User: The target is a DUF4913 domain-containing protein from Actinomycetes.

Target sequence: MDSPALNTEEYDAVQAAVTAVAPTWAGGQRVTLNALFDRWKGITGEVEEGYSWCAPELSNDIWCRGVLAKIWPMLPARVQEIRRPELDGIDERYRRATIPWPGHAEDDAEWWIWRVPRRLEVEASEQRGEGWPPGWEMMPFPRPDSVEVIS

Starting binder sequence: MENEQKFEAAKELVQKIHNLREELGVPKDKKLKKLLRKIMKKIEKAEEEELEEAFEWAIEEIEEFFE

Model: All the structures and binding outcomes that follow come from computation, not measurement.

User: Do the binder mutations p.Phe7Tyr and p.Asp29Ala weaken the interaction with the target?

Model: Yes, the predicted interaction weakens, so both are dropped. In the binder's first helix, Tyr7 keeps the phenylalanine's packing against target Met138 and adds Pro56. Loop residue 29 only grazes target Trp53, before and after. These contacts don't explain the decline.

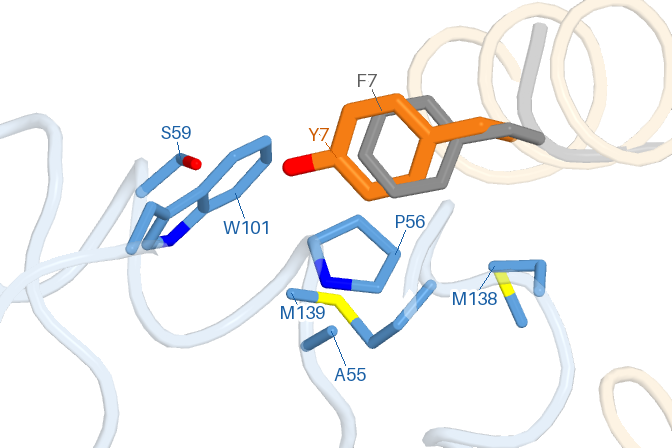
p.Phe7Tyr near target Pro56 and Met138, with the old side chain gray, the new one orange and target residues blue. These views use one predicted model apiece and draw its polar contacts as dashes; the text follows the consensus of the predictions, so the two can differ.

User: How would p.Lys28Ile with p.Lys33Leu change engagement?

Model: Predicted engagement is far weaker, and the parent sequence stays. Lys28, in the binder's loop, formed salt bridges with target Glu57 and Asp61. Lys33, in the second helix, hydrogen-bonded to target Ser52, and both lay against Trp53. Hydrocarbon side chains cannot make those polar bonds, which may be why the variant has no reliable modelled placement.

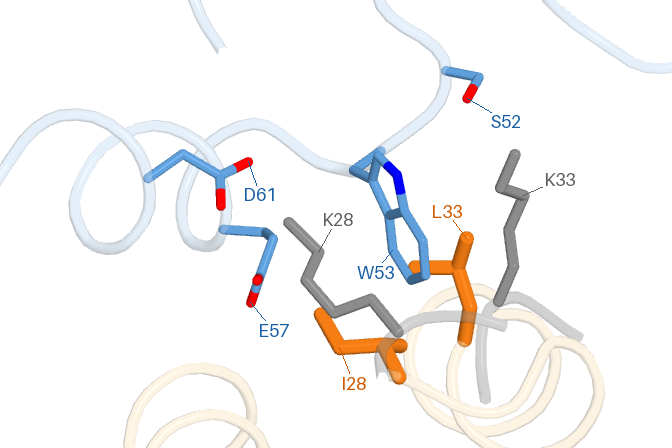
p.Lys28Ile and p.Lys33Leu, overlaid on the parent's pose, with target Ser52, Trp53, Glu57 and Asp61.

User: True or false: compared with the parent sequence, p.Phe7Ile and p.Glu44Lys change binding very little.

Model: False; predicted binding deteriorates sharply, and neither is kept. Ile7 still touches target Met138. In the binder's second helix, Glu44 accepted hydrogen bonds from the backbone of target Gly135, Trp136 and Glu137. Lysine cannot accept them, and it puts a positive charge near target Arg128. Binder Asn3 and Ala10 also lose target Met138. The broken backbone bonds are the likeliest cause.

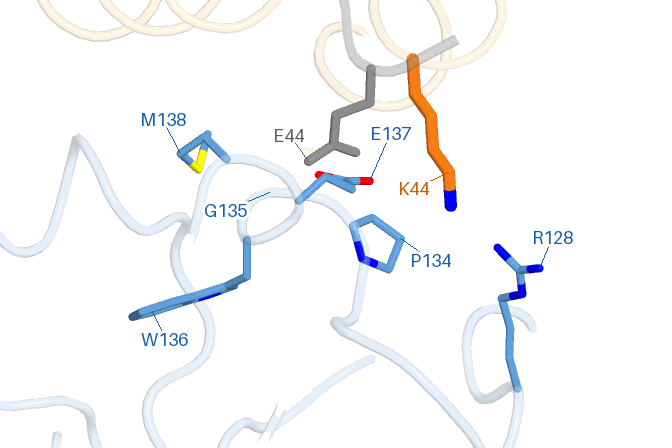
p.Glu44Lys beside target Arg128 and the Pro134 to Met138 loop.

User: Do p.Gln15Asp and p.Leu36Met hurt binding?

Model: No, they are predicted to help, and this variant becomes the parent sequence. In the first helix, Gln15 only skimmed target Asn60, whereas Asp15 hydrogen-bonds to it. In the second, the longer, flexible Met36 keeps leucine's contact with target Trp53 and also reaches Glu57. Either could account for the gain.

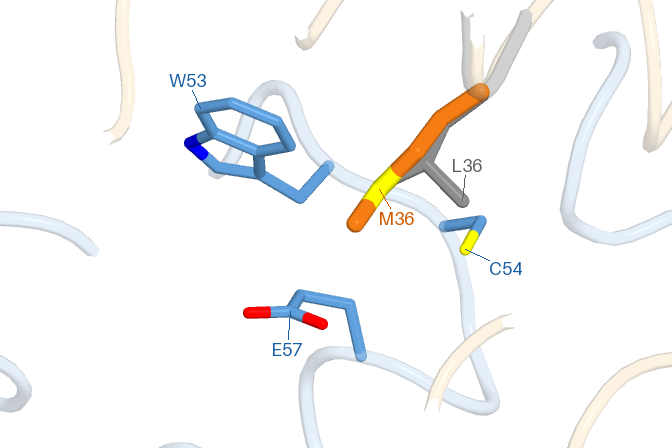
p.Leu36Met with target Trp53, Cys54 and Glu57.

User: Are p.Val14Ala and p.Glu44Arg bad news for binding?

Model: Yes, very bad news in the prediction, so both are discarded. Shortening Val14 in the first helix keeps its contact with target Pro56 but loses Glu57. Arg44 rests against target Glu137 and Met138 without the backbone hydrogen bonds, and binder Lys41 loses its salt bridge to target Glu126. Placing a positive charge near Glu137 apparently doesn't compensate.

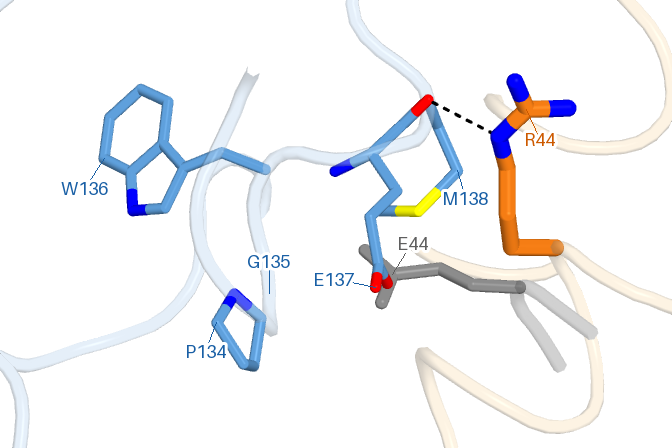
p.Glu44Arg beside target residues Pro134 to Met138.

User: Do p.Phe7Trp, p.Arg37Lys and p.Lys41Ile weaken the interaction?

Model: No, the modelled interaction tightens, and all three enter the parent sequence. The larger Trp7 ring adds target Ala55 to the Pro56 and Met138 that phenylalanine covered. In the second helix, Lys37 keeps arginine's salt bridge to target Glu126 but not to Glu123. Ile41 gives up lysine's bridge to Glu126 and stays against target Pro134. Better nonpolar packing may outweigh the lost bridges, though no mutation can be credited alone.

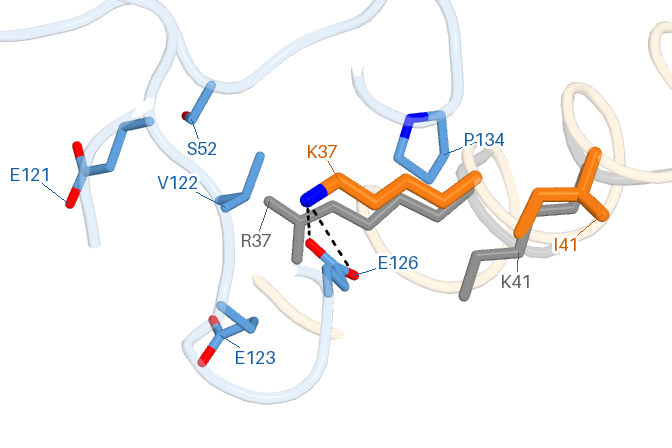
p.Arg37Lys and p.Lys41Ile with target Glu123, Glu126 and Pro134.

User: How would p.Glu8Ala, p.Glu23Ala and p.Leu32Ile change engagement?

Model: They leave predicted engagement about the same and aren't carried forward. Neither first-helix glutamate had a lasting target contact; Ala8 has none either, and Ala23 merely brushes target Gly27. In the second helix, Ile32 sits against target Trp53 as the similarly sized leucine did.

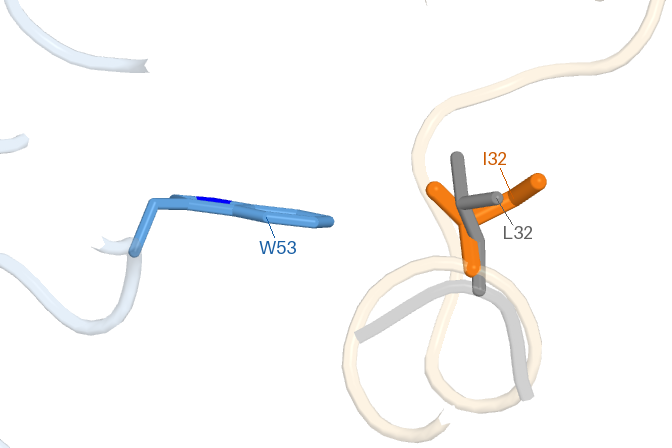
p.Leu32Ile next to target Trp53.

User: True or false: p.Glu23His, p.Met36Arg and p.Ile41Leu change binding very little.

Model: False; computed binding falls steeply, so the parent sequence stands. His23 only grazes target Gly27, and Leu41 retains target Pro134. Arg36 keeps methionine's contacts with target Trp53, Cys54 and Glu57, adding a salt bridge to Glu57 and a hydrogen bond to the Ser52 backbone. Binder Lys28, however, stops packing against Glu57. Perhaps arginine competes with it, or partly burying a charge costs more than the new bonds return.

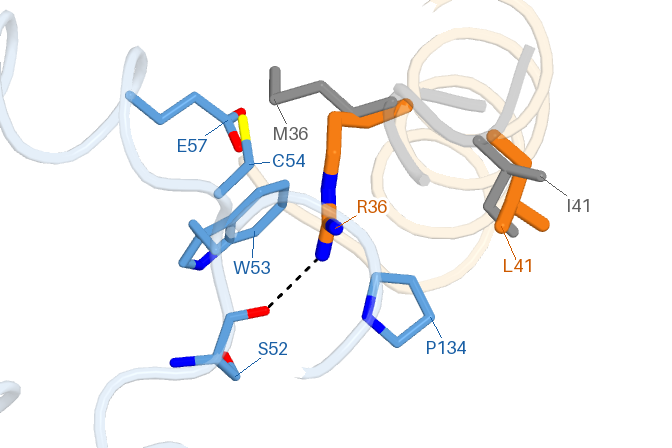
p.Met36Arg and p.Ile41Leu with target Ser52, Trp53, Glu57 and Pro134.

User: Do p.Lys28Phe, p.Leu32Ala and p.Lys37Ala hurt binding?

Model: Yes, they hurt predicted binding badly, and none is retained. Phe28 still meets target Trp53 but cannot form salt bridges with Glu57 and Asp61. The small Ala32 loses Trp53, and Ala37 touches target Glu126 and Pro134 without lysine's salt bridge. The first helix gains some contacts, but binder Lys11 and Asp15 lose their hydrogen bonds to target Asn60. Removing two positive charges from this acidic surface probably contributes.

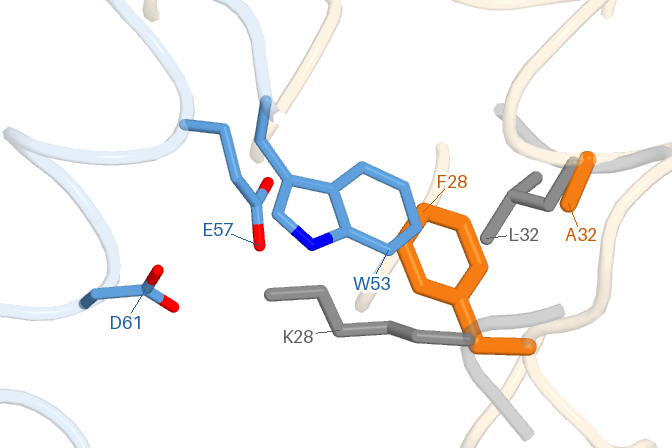
p.Lys28Phe and p.Leu32Ala with target Trp53, Glu57 and Asp61.

User: Are p.Glu2Leu and p.Glu12Gln bad news?

Model: No, the prediction is neither good nor bad, and the parent sequence is unchanged. Position 2, at the binder's tip, and position 12, in its first helix, make no persistent target contact before or after. Binder Asn3 loses its contacts with target Met138 and the Met139 backbone, suggesting these are dispensable.

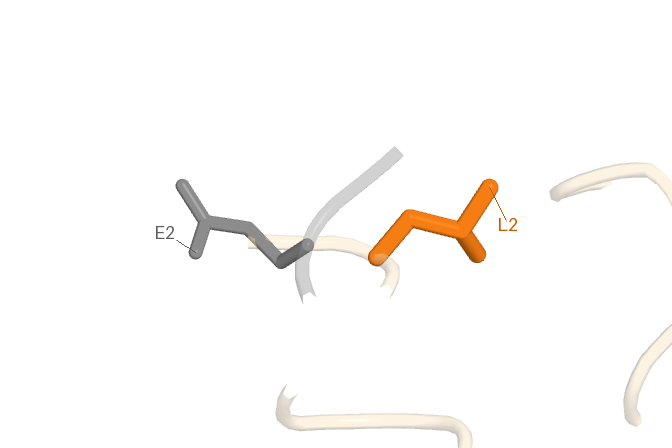
p.Glu2Leu, with no target residue near enough to draw.

User: Do p.Lys11Arg and p.Glu22Pro weaken the interaction?

Model: Yes, the computed interaction weakens, and both are set aside. Lys11 lay against target Pro56 and hydrogen-bonded to Asn60, while Arg11 only skims Pro56 and Ser59. Pro22 trades glutamate's packing on target Ala26 for a faint touch of Gly27, and proline may distort the first helix. Binder Asp15 also loses its bond to target Asn60.

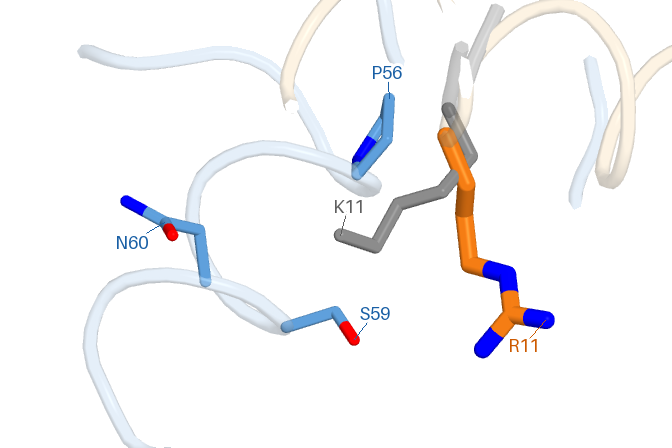
p.Lys11Arg with target Pro56, Ser59 and Asn60.

User: How would p.Lys28Leu and p.Glu44Gln change engagement?

Model: They greatly weaken modelled engagement, so neither is adopted. Leu28 keeps target Trp53 but forfeits both salt bridges. Gln44 hydrogen-bonds to the backbone of target Met138 instead of Gly135, Trp136 and Glu137. Although nearly the same shape as glutamate, it lacks the charge and second acceptor oxygen that seem to suit this loop. Either loss could dominate.

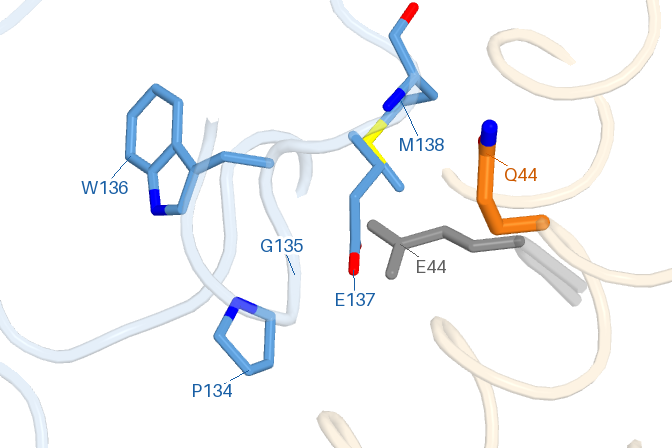
p.Glu44Gln beside target residues Pro134 to Met138.

User: True or false: p.Trp7Phe and p.Asp15Glu change binding very little.

Model: False; predicted binding deteriorates, and the parent sequence keeps Trp7 and Asp15. Phe7 touches target Pro56, Met138 and Met139 but misses Ala55. Glu15, one carbon longer than aspartate, no longer hydrogen-bonds to target Asn60, and binder Lys11 loses that bond too. Ring size and acid length may both matter.

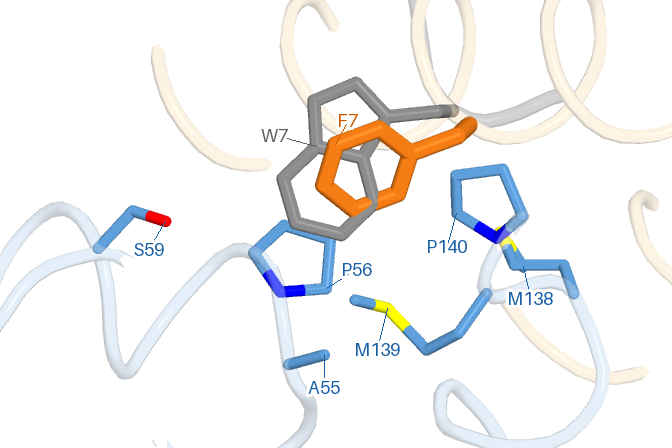
p.Trp7Phe with target Ala55, Pro56, Met138 and Met139.

User: Do p.Val14Leu and p.Glu44Asp hurt binding?

Model: Yes, they are expected to hurt it and are left out. Leu14 preserves valine's contacts with target Pro56 and Glu57, though binder Asp15 loses target Asn60. Asp44 remains near the like-charged target Glu137 but makes none of the backbone hydrogen bonds, probably because it is too short. Charge alone appears insufficient there.

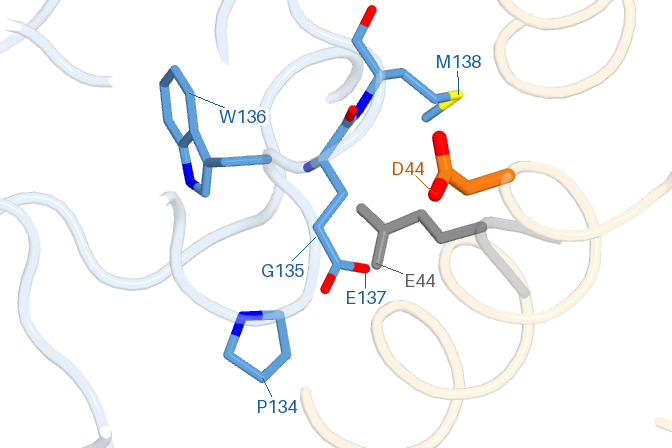
p.Glu44Asp beside target residues Pro134 to Met138.

User: Are p.Asn19Val, p.Lys30Asn and p.Ile41Leu bad news?

Model: No, they are roughly neutral in the prediction, and the parent sequence remains. First-helix position 19 grazes target Ala26 either way, and second-helix position 30 loses only a glancing contact with target Glu123. Leu41 touches target Pro134 more lightly than isoleucine, while binder contacts around target Met138 reshuffle. Leucine being tolerated here points toward Arg36 as the trouble in the earlier round that also had Leu41.

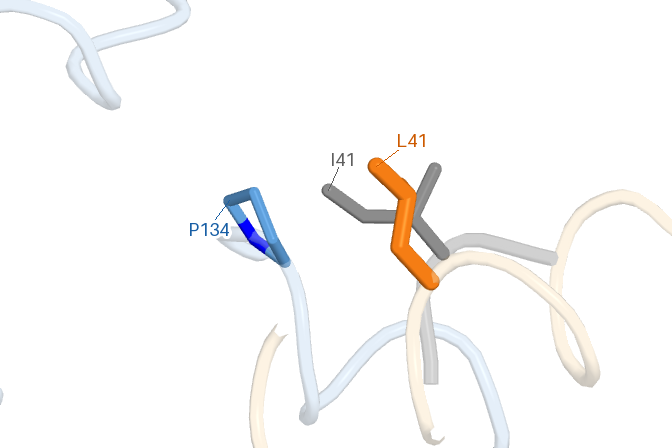
p.Ile41Leu next to target Pro134.

User: Do p.Leu32Ile, p.Lys45Ala and p.Glu53Asp weaken the interaction?

Model: No, the predicted interaction is essentially unaffected, and they aren't kept. Ile32 again replaces leucine against target Trp53. Binder positions 45 and 53, in the second and third helices, have no stable target contact in either form.

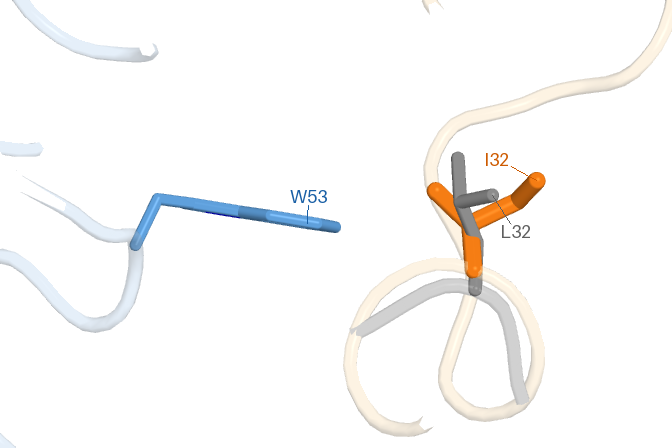
p.Leu32Ile against target Trp53.

User: Which design is best overall?

Model: The one carrying p.Phe7Trp, p.Gln15Asp, p.Leu36Met, p.Arg37Lys and p.Lys41Ile. It is predicted to bind far better than the starting binder, with a confidently modelled interface.

Final binder sequence: MENEQKWEAAKELVDKIHNLREELGVPKDKKLKKLMKKIMIKIEKAEEEELEEAFEWAIEEIEEFFE

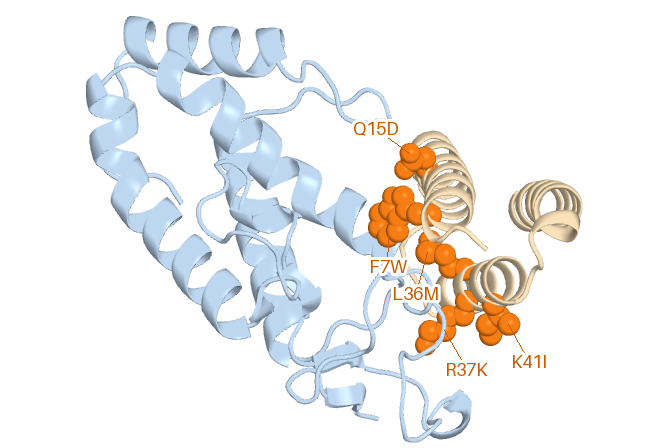
The whole final complex, with the target pale blue, the binder pale orange and side chains differing from the start as orange spheres.

User: What does this target want from a binder?

Model: The predictions favor two polar anchors. Binder Glu44 has the reach and charge to accept hydrogen bonds from the backbone of target Gly135 to Glu137, and binder Lys28 pairs with target Glu57 and Asp61. Every variant replacing either fares worse, though always with other mutations present. In support, binder Lys11 and Asp15 bond to target Asn60, Lys33 to target Ser52, and Lys37 to target Glu126.

They also favor close nonpolar packing: tryptophan at binder position 7 across target Ala55, Pro56 and Met138, valine at 14 on target Pro56, and methionine at 36 and leucine or isoleucine at 32 on target Trp53. Binder Met40 covers target Cys54 and Gly135, and isoleucine or leucine at 41 suits target Pro134.

The predictions argue against a positive, neutral or shorter side chain at binder position 44, hydrophobic residues at 28, arginine at 36 and probably proline at 22. Changes tried away from the interface make little predicted difference.